The target is a bacterial restriction endonuclease: MLRIDTVLTNQELMDVFKCGNAGGMRRSKKTNSLVLIFDHTKHLYDDVWKGDTLHYTGMGAEGEQQLDFQQNKTLVESRTNGVKVHLFEVFEPKKYSYIGEVYLADEPYQEKQKDKNGLLRNVWIFPLKRK

The starting nanobody, numbered sequentially along its chain, is: QVQLQESGGGLVQAGGSLRLSCAASGNVLNLGFRGWYRQAPGKEREFVAGILNGYTFYADSVKGRFTISRDNAKNTVYLQMNSLKPEDTAVYYCAALDRLEFRYYWGQGTQVTVSS

Computed backbone of the complex, before any changes:
């Protein structure tokens, strides 16, 4: 069992969750989990804490994001399919701080954010709370 | 509820030092991450330094010059700022994440001004 406030390397995170080595949303079928990364060192996604809720930006670095794309879909379906969702924060590269298990607490919504090329596009925002 | 109160800001010449304090009061037993952010006029708030379970984190711009530490008995986090530069001029905010409430708390900020 992973304890809250444990700081992992990327390799340690991969070993615990059996997930991929990159990206902000990492699915593992082996552990039936989804790992979310809130990385304060990057400016591509405008994730933000609002009270007790993290408003987490979905995946899709370029152009309009799709709610049914890859791990965006996994996150929506996690409300009903038993997939466990785990949140990490990164304040300094290569240091992943375990925040805890989270759940999708409200309906996803859209807002405009810049893509990797600086162009405004709609992204999907997932309101997450701690289990 | 958690209240955070910064102190120690002020005016200092380039090359000088300041020590900021962030005292936490209220329901502090579930606080985990403690950190400092700063915001200069016309710029976005940026991460400066953080501490969690003995781990420390620093933005590249302050590494080697700033040191974060804590005194658990006083529920206080400190930011020792050495070799200050005019670019460090900003309002400094302390922050804490309550693990149980899943909520960030923020102080009101303290001004640091570094003159050349």
């Amino acid at each position: 069992m992973l304890r809250i406030d444990t700081v992992l390397t990327n390799q340690e995170l991969m070993d615990v969750f059996k997930c991929g080595n990159a990206g902000g949303m990492r699915r593992s079928k082996k552990t039936n989990s989804l790992v979310l990364i809130f990385d304060h060192t990057k400016h591509l996604y405008d994730d933000v804490w609002k009270g007790d809720t993290l408003h987490y930006t979905g995946m899709g670095a370029e152009g309009e994001q799709q709610l049914d794309f890859q791990q965006n879909k996994t996150l929506v379906e996690s409300r009903t399919n038993g997939v466990k969702v785990h949140l990490f924060e990164v304040f300094e590269p290569k240091k992943y701080s375990y925040i805890g298990e989270v759940y999708l607490a409200d309906e996803p919504y859209q807002e405009k954010q810049k893509d990797k090329n600086g162009l405004l596009r709609n992204v999907w925002i997932f309101p997450l709370k701690r289990k | 509820q958690v209240q955070l109160q910064e102190s120690g800001g002020g005016l200092v010449q380039a090359g000088g030092s300041l020590r900021l304090s962030c005292a936490a009061s209220g329901n502090v037993l579930n606080l985990g991450f403690r950190g400092w952010y700063r915001q200069a006029p016309g710029k976005e708030r940026e991460f400066v330094a953080g501490i969690l379970n003995g781990y420390t984190f620093y933005a590249d711009s302050v590494k080697g010059r700033f040191t974060i530490s804590r005194d658990n008995a006083k529920n206080t986090v400190y930011l020792q700022m050495n070799s200050l530069k005019p670019e460090d001029t900003a309002v400094y905010y302390c922050a804490a994440l309550d693990r149980l409430e899943f909520r960030y708390y923020w102080g009101q900020g303290t001004q640091v001004t570094v003159s050349s």

All structures and binding changes here are computed predictions, not measurements.

The first mutant changes F to Y at position 57 and F to E at position 102. Its predicted interface is far worse than that of the baseline, here the starting design. In the baseline, F57 in CDR2 lies against target F91, E92 and K95, while F102 in CDR3 sits among target W49, L87, I99, V102, K129 and R130. The mutant cannot be placed reliably on the target. Burying a carboxylate in that largely hydrophobic pocket is a plausible cause, though neither mutation is tested alone.

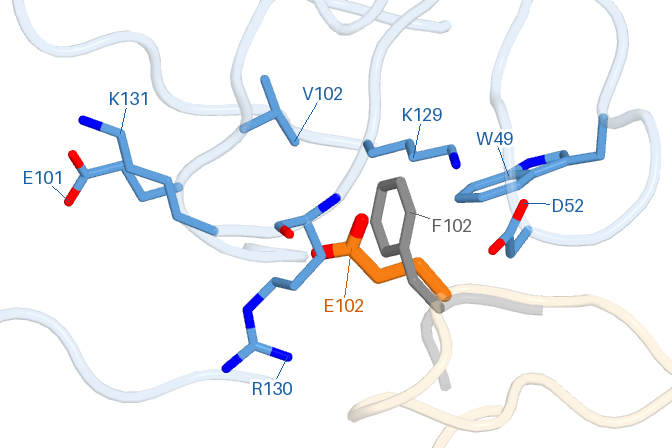
F to E at position 102, overlaid on the baseline pose, with the old side chain gray, the new one orange and target residues, including W49, V102 and R130, blue. Dashes in these pictures mark polar contacts in a single prediction; the text follows the consensus of the predictions, so the two can differ.

The likely effect of E to H at position 101 with F to D at position 102 is that predicted binding gets much weaker. Binder E101 only grazes target D52, so it has little to lose, whereas F102 gives up its ring for a short, charged side chain. No dependable complex emerges, which again suggests that the pocket needs a nonpolar occupant.

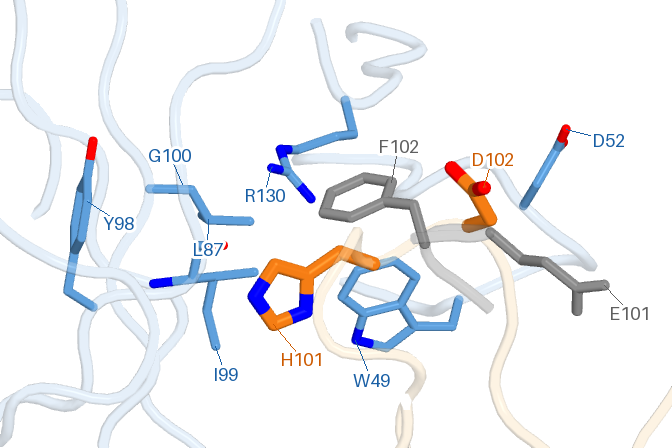
F to D at position 102 and E to H at position 101, overlaid on the baseline pose near target W49, D52, L87 and I99.

A mutant with T to P at position 56, R to Y at position 99 and L to Y at position 100 is expected to bind far less tightly than the baseline. Binder T56 makes a backbone hydrogen bond to target K95, and R99 in CDR3 touches target I4, forms a salt bridge with D5 and makes a backbone hydrogen bond to R130. Proline may distort CDR2, or the tyrosines may crowd CDR3, but the new geometry is too uncertain to tell.

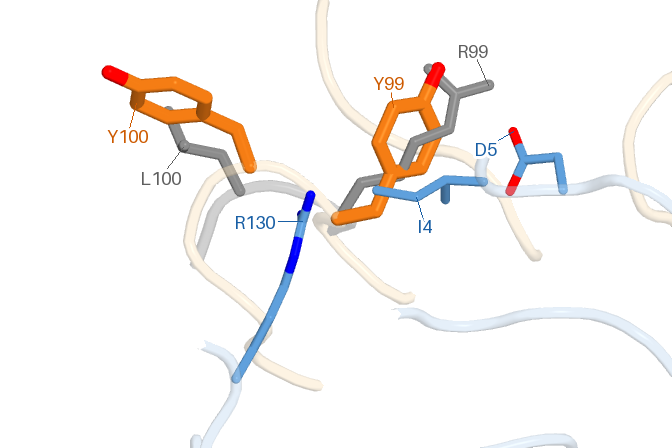
R to Y at position 99 and L to Y at position 100, beside target I4, D5 and R130.

Introduce Y to G at position 55, R to S at position 99 and L to G at position 100, and predicted binding falls steeply. The mutations remove the CDR2 ring that rests on target V7 and the charge that pairs with target D5. Two new glycines may also loosen the loops, and the mutant finds no clear position on the target.

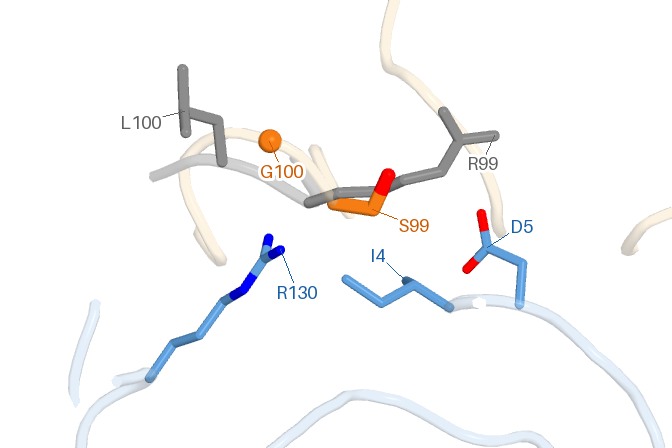
R to S at position 99 and L to G at position 100, with target I4, D5 and R130.

With G to E at position 54 and R to A at position 99, the modelled interface is better than the baseline's. Binder position 54 makes no lasting contact either way. A99 keeps the backbone hydrogen bond to target R130 but gives up target I4 and D5, so the salt bridge appears dispensable. Binder F102 gains target T53 and L54, while binder L97 loses target I99, perhaps because CDR3 settles differently without the long arginine. Both mutations enter the baseline.

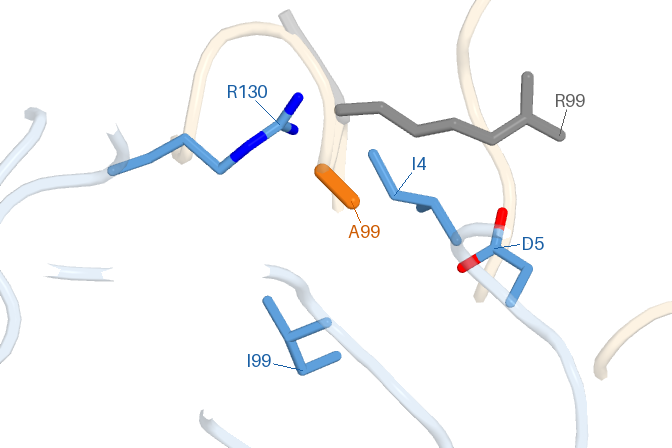
R to A at position 99, near target I4, D5, I99 and R130.

The predicted effect of F to W at position 33, Y to E at position 55 and Y to S at position 104 is that binding gets much weaker. In the baseline, F33 in CDR1 meets target F91, Y55 meets target V7, and Y104 in CDR3 leans on target W49 while hydrogen bonding to E89. The mutant's contacts are unresolved, but serine is probably too short to do either job of Y104, and glutamate is a poor partner for valine.

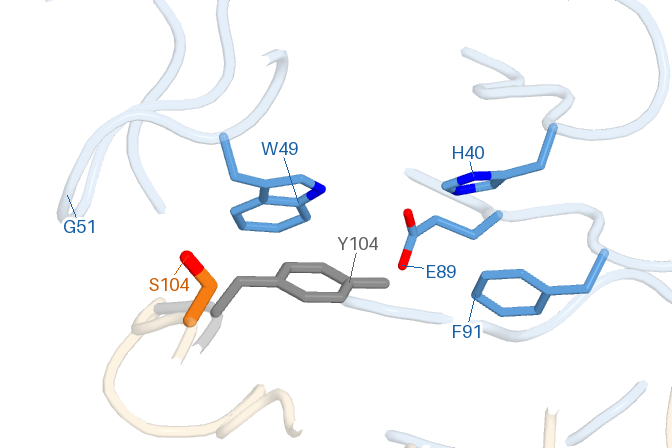
Y to S at position 104, overlaid on the baseline pose among target H40, W49, E89 and F91.

The mutant carrying F to Y at position 57 and L to V at position 100 is predicted to bind far less tightly than the baseline. Both mutations are conservative, and binder L100 only brushes target R130. An added hydroxyl may fit badly where binder F57 meets target F91, E92 and K95, but the mutant has no reliable placement, and the contacts do not explain so large a drop.

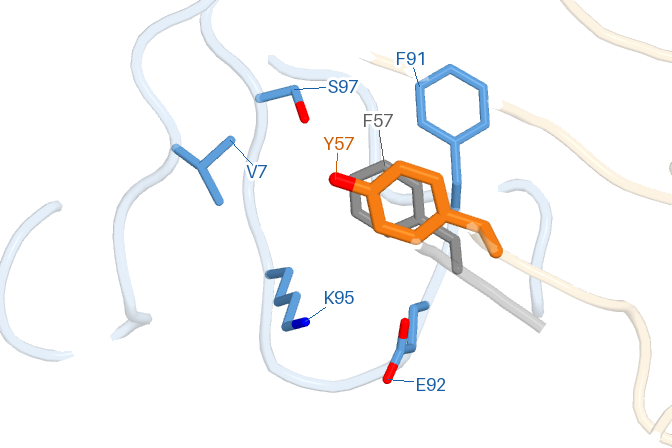
F to Y at position 57, beside target V7, F91, E92 and K95.

Change F to L at position 102 and Y to D at position 104, and the result is a large decline in computed binding. No convincing complex forms. Leucine is hydrophobic but may underfill the pocket around target W49, L87 and I99. Aspartate removes a ring from target W49 and would bring a negative charge toward target E89, so either mutation could be responsible.

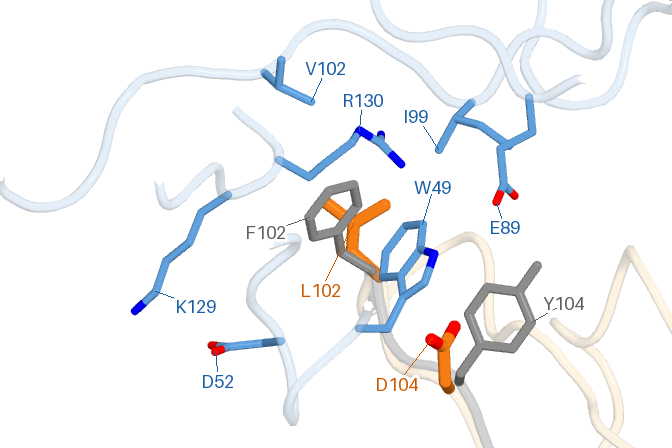
F to L at position 102 and Y to D at position 104, overlaid on the baseline pose near target W49, E89 and I99.

For L to Y at position 52, Y to K at position 58 and R to A at position 103, the predicted interface is far poorer than the baseline's. Binder L52 rests against target D5, Y58 makes a backbone hydrogen bond to target E92, and R103 lies on target G51. Tyrosine may be too bulky at position 52, though with the mutant's position undetermined the cause stays open.

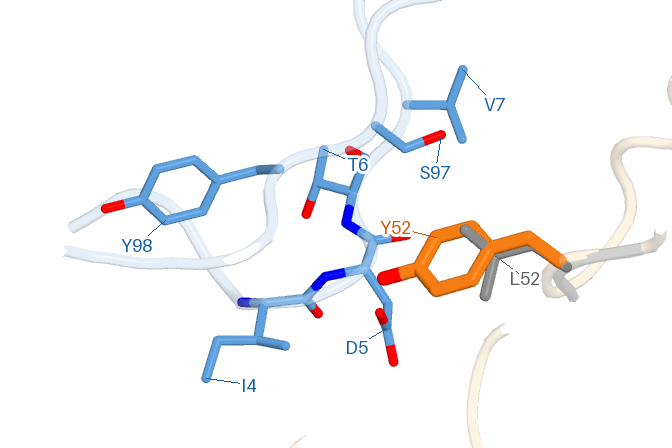
L to Y at position 52, overlaid on the baseline pose beside target D5, V7 and S97.

The expected effect of N to S at position 53, E to G at position 54 and L to F at position 97 is stronger binding. Binder position 53 still only skims target D5, and position 54, back to glycine, still has no stable contact. In CDR3, L97 touches only target W49, whereas F97 reaches both W49 and I99. The larger ring plausibly covers this hydrophobic patch better, although it is not tested alone and binder F102 loses target T53 and L54. This mutant becomes the baseline.

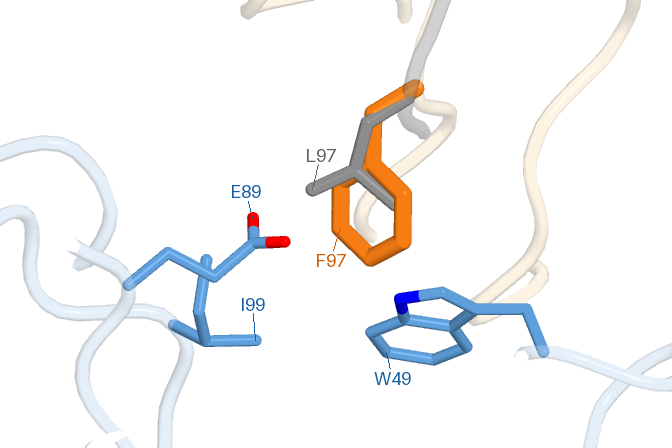
L to F at position 97, with target W49, E89 and I99.

A mutant with L to K at position 52, F to L at position 97 and L to D at position 100 is expected to bind much more weakly than the baseline. It removes the ring spanning target W49 and I99 and puts charges in place of two leucines, one against target D5 and one making a backbone hydrogen bond to target R130. The charges look complementary to those neighbours, yet no trustworthy complex results, perhaps because they cannot repay the cost of shedding water.

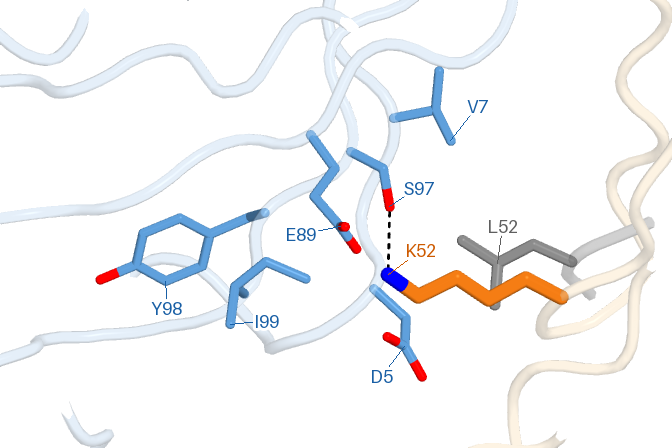
L to K at position 52, near target D5, V7, E89 and S97.

Introduce G to V at position 32, F to M at position 33 and L to I at position 52, and modelled binding drops sharply. V32, like the glycine, hardly meets target D5, and M33 loses target F91. I52 keeps target D5 and adds F91 and S97. Binder R34 gains a salt bridge to target D5, binder S53 a hydrogen bond to its backbone, and binder F97 a contact with target I4. However, binder T56 and Y58 lose their backbone hydrogen bonds to target K95 and E92, and F57 leaves target V7. That CDR2 alignment seems to matter more than the added contacts.

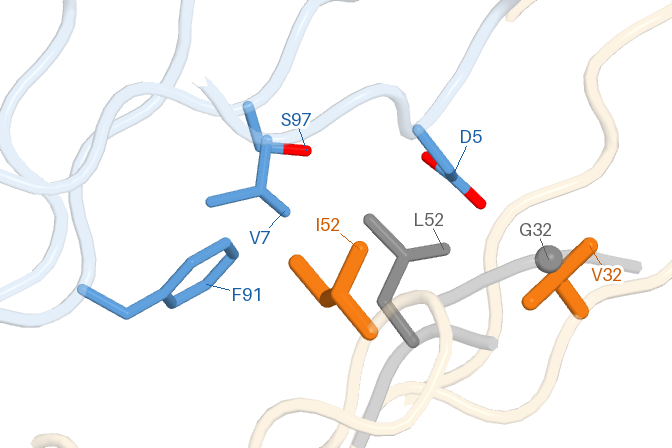
L to I at position 52 and G to V at position 32, with target D5, V7, F91 and S97.

With A to W at position 99, F to Y at position 102 and R to Q at position 103, the computed interface is far worse than the baseline's. Tryptophan adds great bulk near target R130, tyrosine would carry a hydroxyl into the pocket lined by target W49 and L87, and glutamine replaces the arginine on target G51. The new contacts are uncertain, but keeping an aromatic ring at binder position 102 does not save this combination.

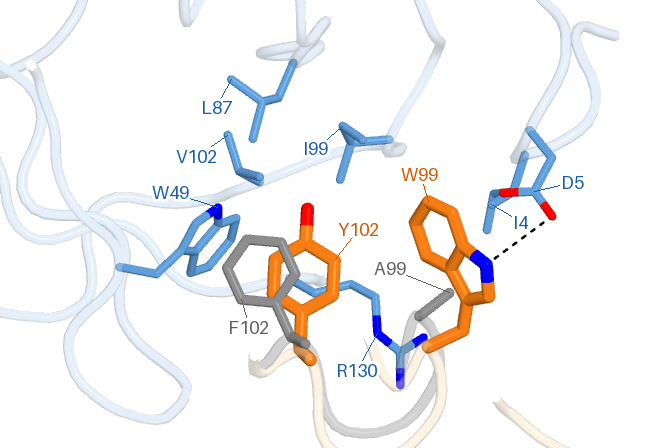
F to Y at position 102 and A to W at position 99, among target I4, W49, L87 and R130.

The predicted effect of F to Y at position 33, Y to R at position 58 and Y to N at position 104 is that binding gets far weaker. In the baseline these residues engage target F91, E92, and W49 with E89, respectively, while the mutant has no settled binding mode. Asparagine can form hydrogen bonds, but probably lacks the reach and flat surface that let tyrosine serve both W49 and E89.

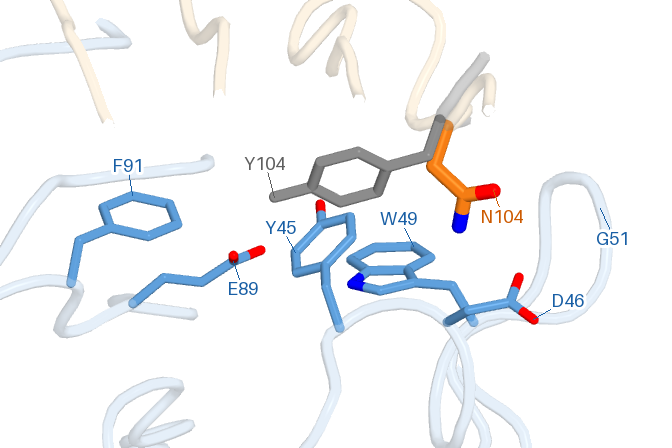
Y to N at position 104, near target Y45, W49 and E89.

The mutant with L to Y at position 52 and L to I at position 100 is expected to bind far less tightly than the baseline. It cannot be positioned with confidence. Tyrosine may again crowd target D5, or the beta-branched isoleucine may disturb the backbone hydrogen bond from binder position 100 to target R130.

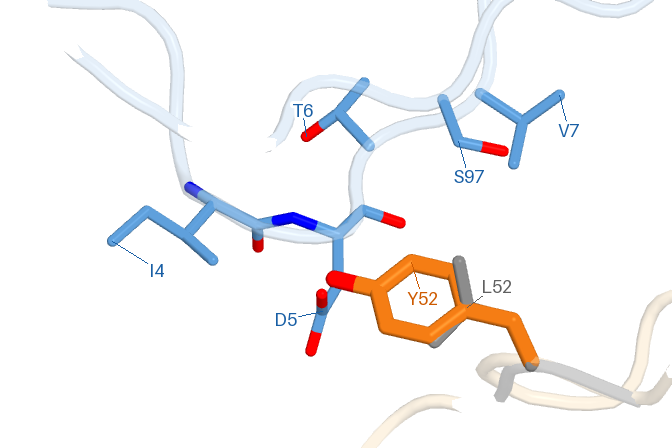
L to Y at position 52, overlaid on the baseline pose near target I4, D5, V7 and S97.

Change F to S at position 57, A to I at position 99 and F to G at position 102, and predicted binding declines severely. Two rings disappear, one from target V7, F91, E92 and K95 and the other from the pocket beside target W49. No credible complex remains, and isoleucine near target R130 presumably cannot replace so much buried surface.

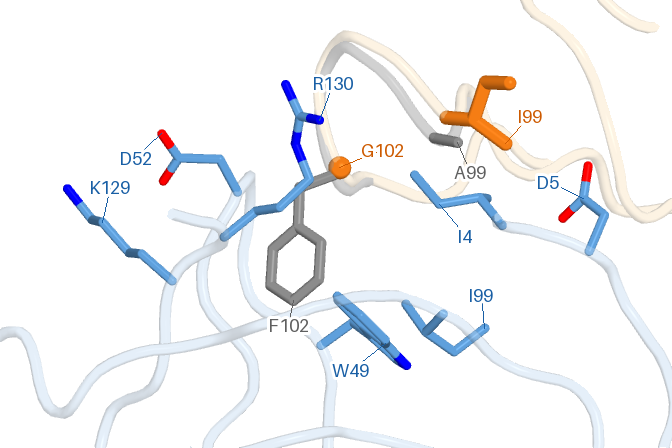
F to G at position 102 and A to I at position 99, overlaid on the baseline pose with target I4, W49, I99 and R130.

For F to I at position 57, R to K at position 103 and Y to V at position 104, the modelled interface is much worse than the baseline's. Lysine keeps the charge beside target G51, but branched side chains replace the rings on target F91 and W49, and the hydroxyl that bonds to target E89 is gone. The mutant's placement is doubtful, which suggests that hydrophobicity alone may not substitute for aromatic shape.

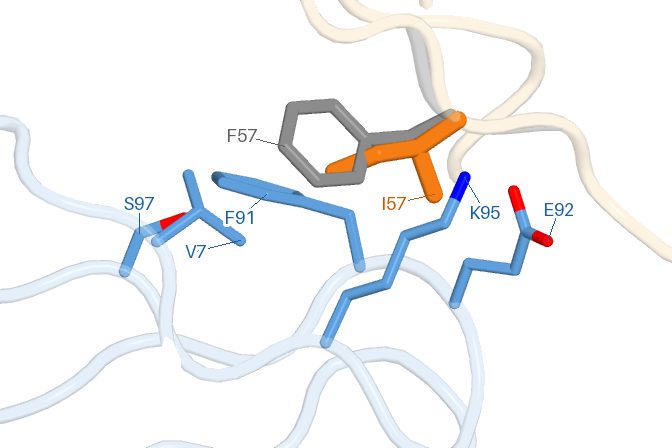
F to I at position 57, overlaid on the baseline pose beside target V7, F91, E92 and K95.

The expected effect of F to L at position 33, D to V at position 98 and A to N at position 99 is stronger binding. L33 preserves the contact with target F91, and position 98 has no persistent contact before or after. N99 keeps the backbone hydrogen bond to target R130, adds hydrogen bonds to R130 and the backbone of target I99, and nestles against target I4 and R130. Binder E44 also gains target L44, and binder F102 regains target L54. The compact amide, both donor and acceptor, is a plausible contributor, though it is not isolated. All three mutations are kept.

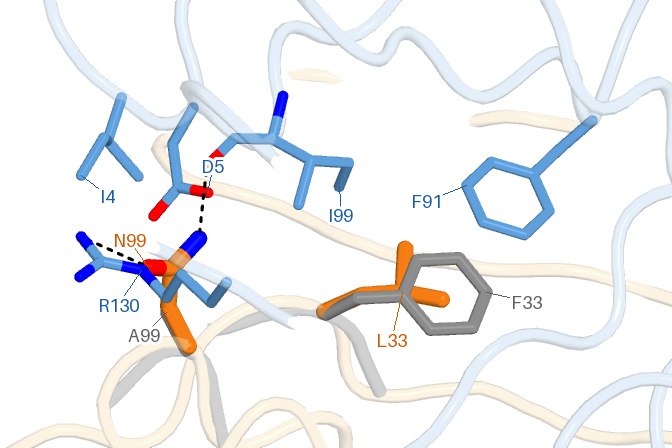
A to N at position 99 and F to L at position 33, with target I4, F91, I99 and R130.

This last mutant is the best design overall, predicted to bind far better than the start: QVQLQESGGGLVQAGGSLRLSCAASGNVLNLGLRGWYRQAPGKEREFVAGILSGYTFYADSVKGRFTISRDNAKNTVYLQMNSLKPEDTAVYYCAAFVNLEFRYYWGQGTQVTVSS

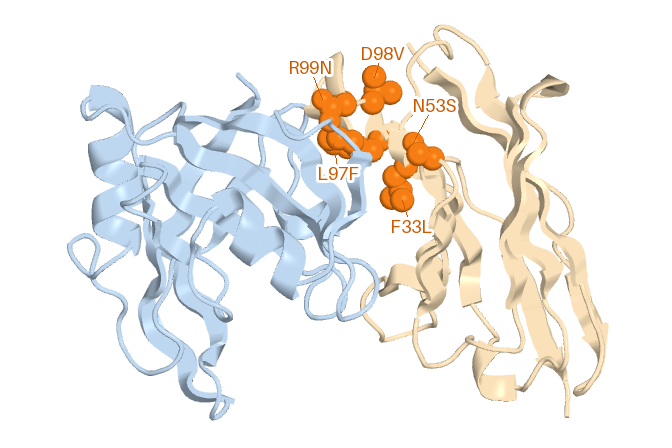
The final complex, with the target pale blue, the binder pale orange and side chains that differ from the start as orange spheres.

Against this target, the predictions favor aromatic CDR3 residues around target W49: F102 in the hydrophobic pocket, F97 bridging to target I99, and Y104 hydrogen bonding to target E89. At binder position 99 they favor asparagine, with its hydrogen bonds to target I99 and R130, and do not require a salt bridge to target D5.

At the patch around target V7 and F91, they favor binder F57, supported by Y55, F47 and leucine or phenylalanine at position 33, with L52 nearby on target D5. The backbone hydrogen bonds of binder T56 and Y58 appear worth preserving. The final model also uses framework residues that no mutant tests, including Y37 and W106 on target Y45, and R45 and K63 in salt bridges with target D46 and E92.

The predictions disfavor replacing binder F57, F102 or Y104, even with similar residues, and every mutant that alters L52, Y55, Y58, L100 or R103 also fares badly. Because the mutations always come in groups, each single-position preference is an inference, but the pattern favors keeping the rings, keeping charge out of the pocket and adding contacts only where CDR2 stays aligned.